Scientist: An exposed leucine sits among glutamates on a helix of our target, the FAD assembly factor SdhE from a Deltaproteobacteria bacterium.

The target sequence is: MDEERDIIIKKIRFHASKRSSLELELVLNRFLDRCLESFDCDELLSVEKLLSVDDLELSKAIFRKKSPPVEMEHGLWQRILDSIYEDE

The starting nanobody is: QVQLVESGGGLVQAGGSLRLSCAASGSISSILYMGWYRQAPGKERELVAAIARRGDYTYYADSVKGRFTISRDNAKNTVYLQMNSLKPEDTAVYYCAAFDLRTLEIYWGQGTQVTVSS

This is the structural model for those sequences.
């Protein structure tokens, strides 16, 4: 599980770094820096699925604070948005 | 509600160096990144370099990679652009910019002229 977790985390970081817009890449990295180590395996799989969404749909969901573009555990999407938009 | 004040521009010979500074004040808590755009006469304003307000993320336009370095001092809410090996093509007005994540808008400084002579 720890090796599988590390593999998933590396995939998540890679996909977050491959965005076409500076703004999207930066907010994703902010979210990951704040939250990624706290996620359980189900949450990591949900994040991996989220990062498979194309930049247009993902940008709309994040910057216009819409519903999550993929199914997620209850409360996870709000934690992601909070990690991006909270001042600390 | 963000004020940006640039300094450090001027006239320099090709091959020379300049260091630009930009201090931010006001409601800066929601700023995602700060950076530098430039605009030469008759051209569109282009992003030159950017640095995230936190973390290690930097961006450079291909035309300045290896010559320009962006850095920040978060205690002073200031970003710096070290410009080395300057070319006449770098001649432009350089604008400090800050992207506000809450408003999704870019705030601009007043600009500082950089002129690189042959």
């Amino acid at each position: 599980m720890d090796e599988e977790r590390d593999i998933i985390i590396k995939k998540i970081r890679f996909h977050a770094s491959k965005r076409s817009s500076l703004e999207l890449e930066l907010v994703l990295n902010r979210f990951l820096d704040r939250c990624l180590e706290s996620f359980d395996c189900d949450e990591l799989l949900s994040v991996e699925k989220l990062l498979s969404v194309d930049d247009l749909e993902l940008s709309k969901a994040i910057f216009r604070k819409k519903s999550p573009p993929v199914e997620m555990e209850h409360g996870l999407w709000q934690r992601i948005l909070d990690s991006i938009y909270e001042d600390e | 509600q963000v004020q940006l004040v640039e300094s450090g521009g001027g006239l320099v010979q090709a091959g020379g160096s300049l260091r630009l500074s930009c201090a931010a004040s006001g409601s800066i808590s929601s700023i995602l990144y700060m950076g530098w755009y430039r605009q030469a006469p008759g051209k569109e304003r282009e992003l030159v370099a950017a640095i995230a307000r936190r973390g290690d993320y930097t961006y450079y336009a291909d035309s300045v990679k290896g010559r320009f370095t962006i850095s920040r001092d978060n205690a002073k809410n200031t970003v710096y652009l070290q410009m080395n090996s300057l070319k006449p093509e770098d001649t432009a007005v350089y604008y400090c910019a800050a992207f506000d994540l809450r408003t999704l808008e870019i705030y601009w400084g007043q600009g500082t002229q950089v002129t690189v002579s042959s």

How does the binder meet that leucine, L26?

Colleague: With L32 and Y33 from CDR1 and Y57 from CDR2, while CDR3 reaches the target's F63 and Y85. All structures and outcomes here are computed rather than measured, with binding changes reflecting how a prediction model rates each interface.

Scientist: With that design as the baseline, what do the binder substitutions L32E, Y33L and R54L do?

Colleague: Predicted affinity is far lower. The mutant has no reliable pose, so only the old contacts guide us. L32E puts a charge where leucine lay against target E23, L26 and V27, and Y33L removes a hydrogen bond to E23. Either could contribute.

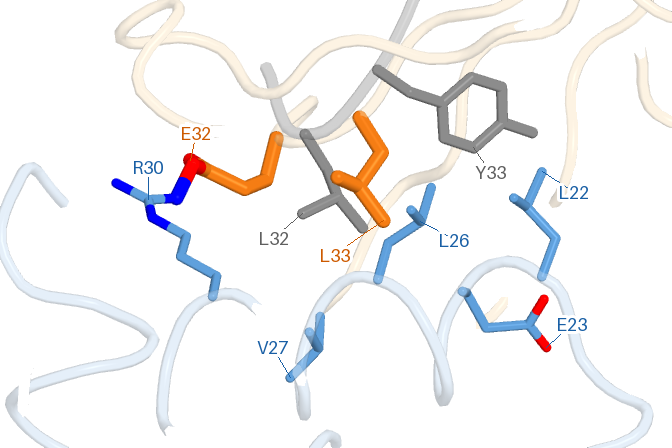
Y33L and L32E near target E23, L26 and V27, with old side chains gray, new ones orange and target residues blue. Dashes in these pictures mark polar contacts in a single prediction; the text counts only contacts that most of the models share.

Scientist: What about S29T, Y33R and Y57F?

Colleague: This mutant scores far below the baseline and cannot be placed with confidence. The binder's two tyrosines donate hydrogen bonds to target E23 and E25, and both hydroxyls disappear, along with the ring covering target L22.

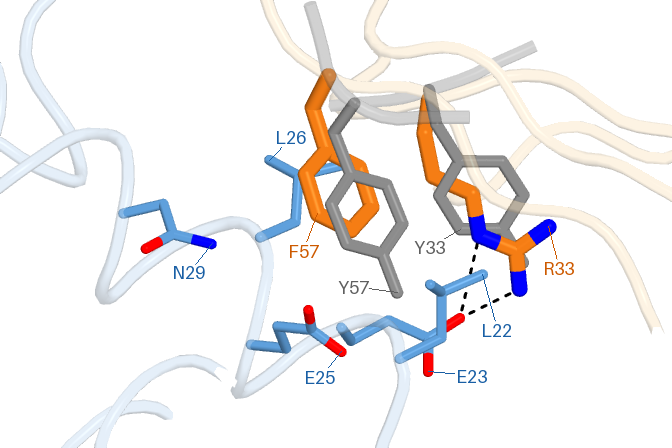
Y33R and Y57F beside target L22, E23, E25 and L26.

Scientist: And R53S, R54W and G55N, all in CDR2?

Colleague: They are predicted to strengthen binding, and this becomes the baseline. Binder R54 sat near the target's positive R30 and R34. Tryptophan removes that likely repulsion, lies against target L26, N29 and R30, and hydrogen-bonds to D33. Binder N55 also bonds to D33, while S53 grazes target R30. The three substitutions arrive together, so none takes sole credit.

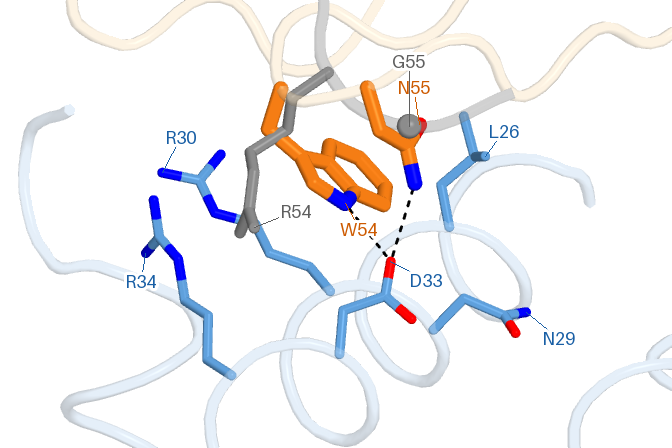
R54W and G55N with target L26, N29, R30, D33 and R34.

Scientist: From there, how do Y33H, A52F and Y57N fare?

Colleague: The mutant is predicted to bind much more weakly, and its placement is uncertain. Both tyrosines on target L26 become smaller polar residues, while phenylalanine may crowd a spot where alanine only just reaches that leucine.

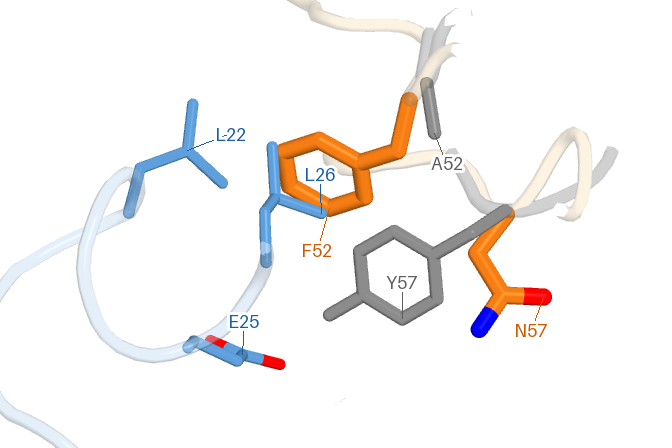
Y57N and A52F, laid onto the baseline pose, near target L22, E25 and L26.

Scientist: What happens with A50P, Y57R and L101A?

Colleague: Predicted affinity drops sharply, leaving no dependable pose. Binder L101 fills a hydrophobic patch of target V27, F63 and Y85, which alanine is probably too short to cover. The ring on target L26 also goes, and proline may distort the start of CDR2.

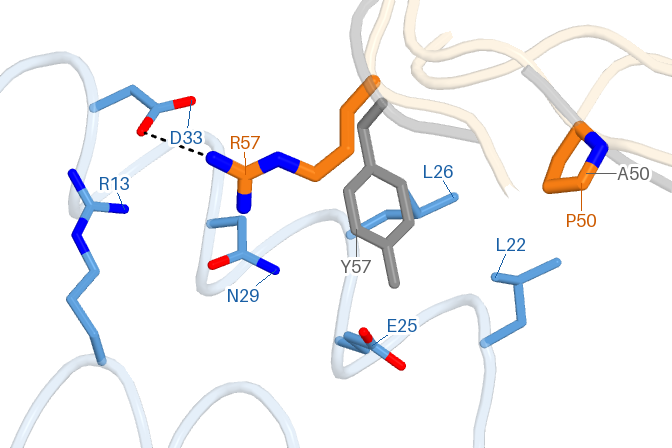
Y57R and A50P with target L22, E25, L26 and N29.

Scientist: Suppose we take L32W, Y33V and I106M.

Colleague: That set is predicted to be very harmful, with the complex left unresolved. Valine cannot reproduce the tyrosine's hydrogen bond to target E23, and tryptophan may be too bulky beside target L26 and V27.

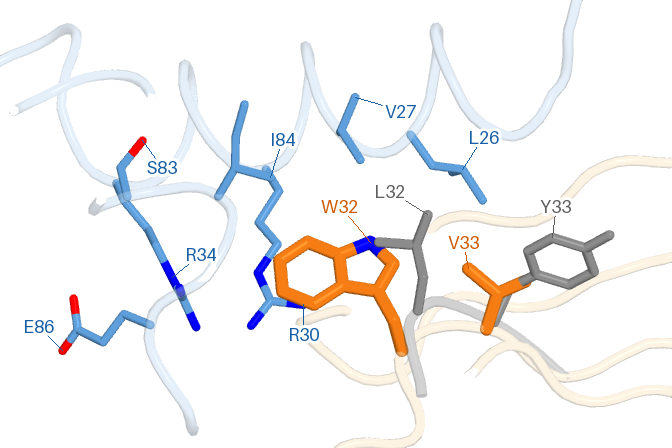
Y33V and L32W, superimposed on the baseline pose, near target L26, V27 and R30.

Scientist: And I106M with S29R and D56G?

Colleague: This mutant is predicted to bind more tightly, and all three substitutions join the baseline. The contacts hardly explain why. Binder R29 in CDR1 brushes target E88 as well as D87, position 56 still has no lasting contact, and M106 skims target E23 as isoleucine did. Added positive charge might suit the target's acidic tail.

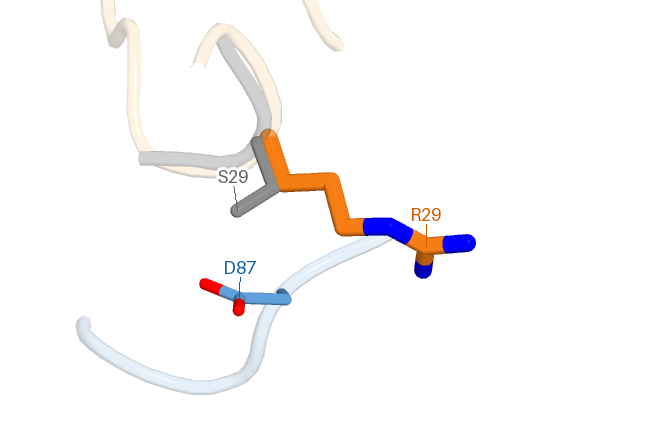
S29R beside target D87.

Scientist: What do Y33L, Y59W and L101F give?

Colleague: Much lower predicted affinity, and no trustworthy geometry. The hydroxyl that bonds to target E23 is gone again. Larger side chains may also fit poorly where binder Y59 meets target L22, and where L101 nestles among target V27, F63, I84 and Y85.

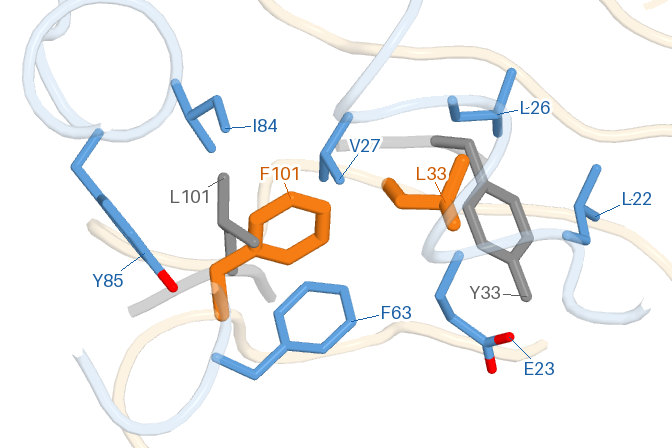
L101F and Y33L with target E23, V27, F63, I84 and Y85.

Scientist: How about S30Y, A52M and L104W?

Colleague: They are predicted to weaken binding greatly. The original residues skim target D87, skim L26 and rest on F63, respectively. Every replacement is larger, so crowding is plausible, though there is no settled pose to confirm it.

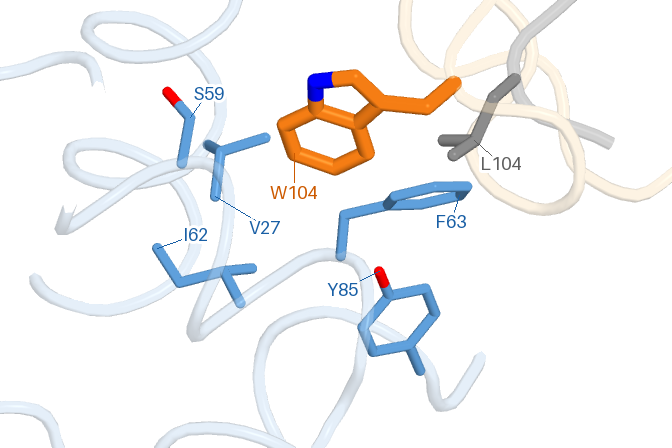
L104W near target S59, I62, F63 and Y85.

Scientist: Where do L32I, A50F and F99R land?

Colleague: Far below the baseline, without a credible pose. Binder F99 in CDR3 lies against target E23, so arginine might look like a natural partner, but it gives up the ring's flat surface. Isoleucine also changes the shape facing target L26 and V27, and A50F adds bulk near target L22.

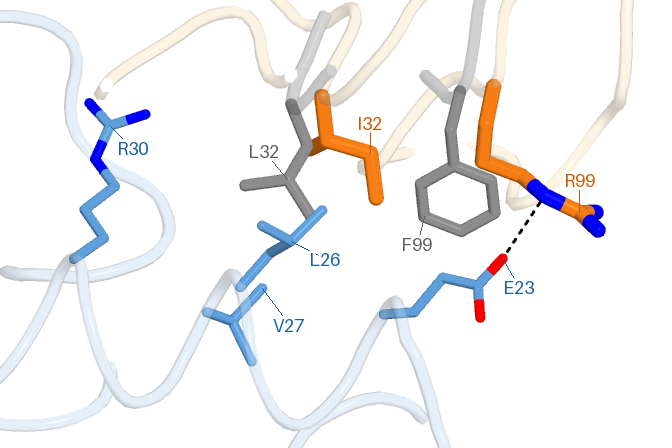
L32I and F99R with target E23, L26, V27 and R30.

Scientist: And A50S, L101S and R102G?

Colleague: Binding is predicted to be much weaker, and the arrangement is unclear. Serine offers little to the hydrophobic patch that binder L101 covers, and glycine cannot make R102's salt bridge to target D87.

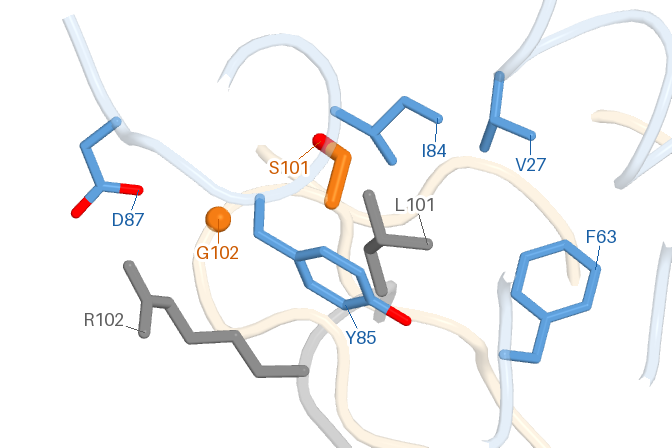
L101S and R102G near target V27, F63, Y85 and D87.

Scientist: What follows from R29Q, L32A and Y57V?

Colleague: A large fall in predicted affinity, this time with a pose to read. Alanine loses target L26 and V27, valine loses L26 and the hydrogen bond to E25, and glutamine brushes only D87. Binder W54, though unchanged, loses target N29 and D33, suggesting that these contacts support one another. A new bond from binder R102 to the target's Y85 backbone does not compensate.

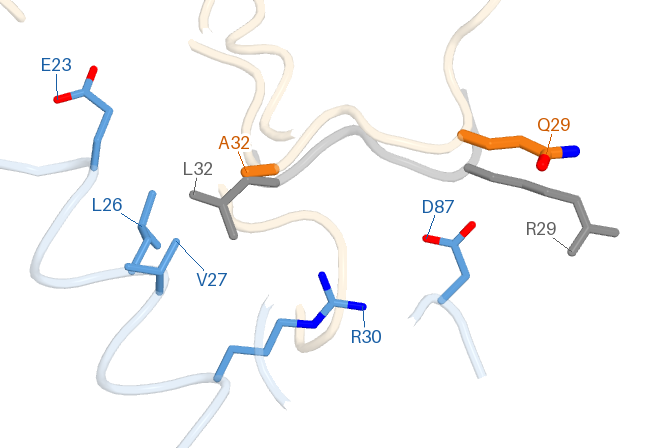
L32A and R29Q with target L26, V27, R30 and D87.

Scientist: Consider L32F, L101D and L104I.

Colleague: The mutant scores far below the baseline and has no convincing placement. Aspartate would be costly to bury against target V27, F63, I84 and Y85, although the two reshaped hydrophobic side chains may share the blame.

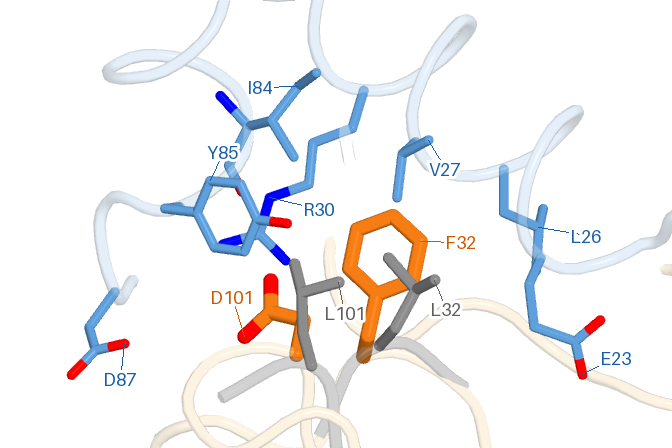
L32F and L101D, laid onto the baseline pose, near target L26, V27, I84 and Y85.

Scientist: What about Y57G, Y59S and L104E?

Colleague: Together they are predicted to be very harmful. Both CDR2 positions let go, one of target E25 and L26 and the other of L22. Glutamate still rests on target F63, but a carboxylate probably suits that ring less than leucine does.

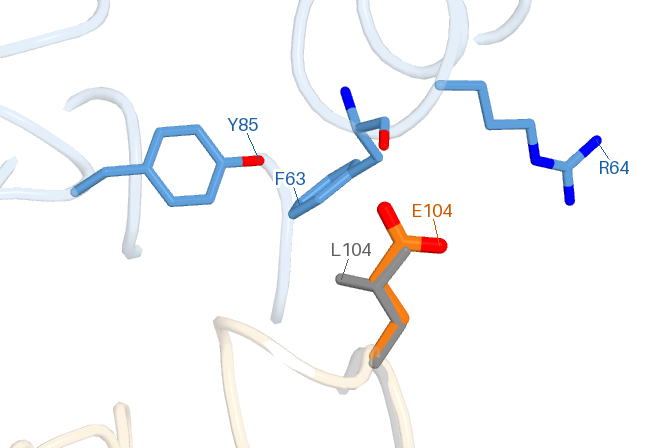
L104E beside target F63, R64 and Y85.

Scientist: And Y33R, L101P and L104I?

Colleague: Predicted affinity is much lower, and no clear pose emerges. Arginine could in principle pair with target E23, but probably cannot mimic the tyrosine's fit on target L22 and L26. Proline may also bend CDR3 away from the hydrophobic patch.

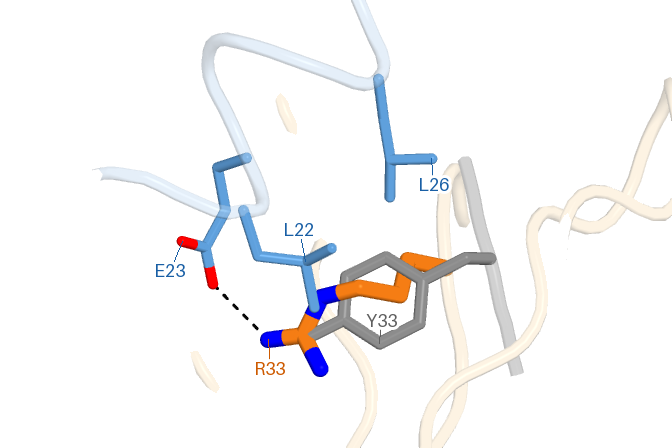
Y33R with target L22, E23 and L26.

Scientist: How do W54Y, L101M and M106R compare?

Colleague: They are predicted to weaken binding, though less severely. Tyrosine keeps target R30 and bonds to its backbone, but loses L26, N29 and D33. Methionine gives up target V27. Binder R106 gains a salt bridge to target E23 and binder A52 settles against L26, so new contacts alone do not ensure a better prediction.

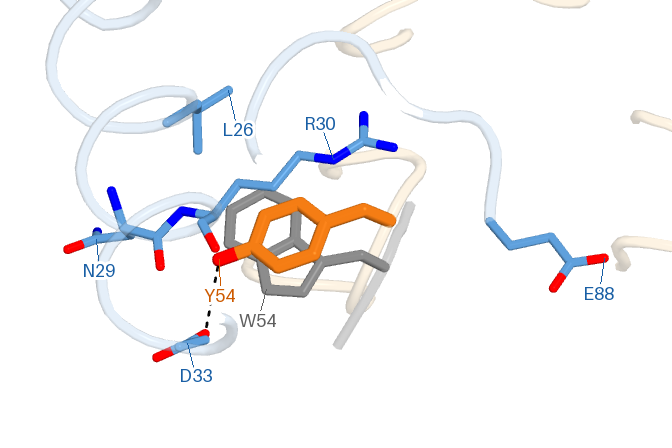
W54Y near target L26, N29, R30 and D33.

Scientist: What of R29H, A50N and R102Y?

Colleague: That mutant is predicted to bind far more weakly, with its position in doubt. It removes two arginines near target D87, including the salt-bridge partner, and puts a larger polar group beside target L22.

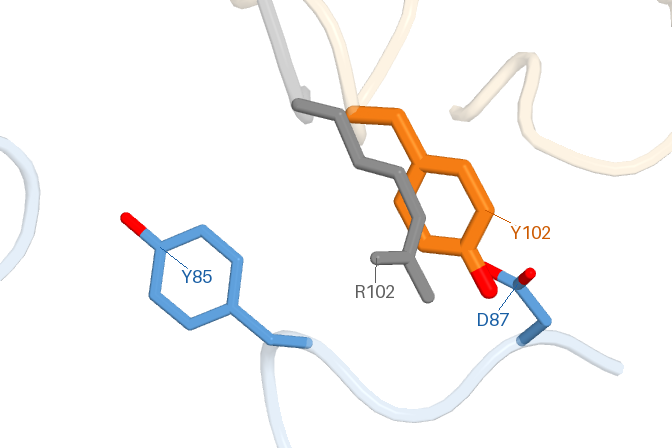
R102Y, superimposed on the baseline pose, beside target Y85 and D87.

Scientist: Which design is best overall?

Colleague: The one carrying S29R, R53S, R54W, G55N, D56G and I106M. It scores far above the start, and its predicted interface is moderately confident.

Its sequence is: QVQLVESGGGLVQAGGSLRLSCAASGSIRSILYMGWYRQAPGKERELVAAIASWNGYTYYADSVKGRFTISRDNAKNTVYLQMNSLKPEDTAVYYCAAFDLRTLEMYWGQGTQVTVSS

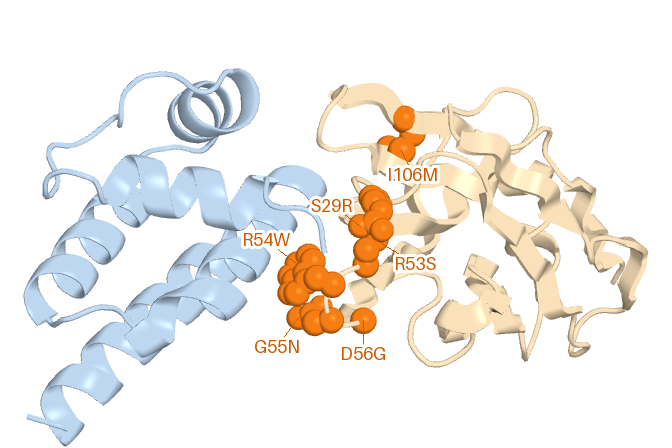
The final complex, with the target pale blue, the binder pale orange and side chains that differ from the start as orange spheres.

Scientist: So what does this target want from a binder?

Colleague: The predictions favor close hydrophobic cover edged with polar bonds, though grouped substitutions make each preference an inference. Around target L22 through V27, that means leucine at binder position 32, tyrosines at 33 and 57 bonding to target E23 and E25, and aromatic rings at 59 and 99. Leucines at binder 101 and 104 suit the patch around target F63. At the rim, binder W54 and N55 offer hydrogen bonds to target D33, and binder R102 pairs with target D87.

The predictions argue against positive charge facing target R30 and R34, shrinking or charging the binder's central leucines and tyrosines, and enlarging its alanines at 50 and 52.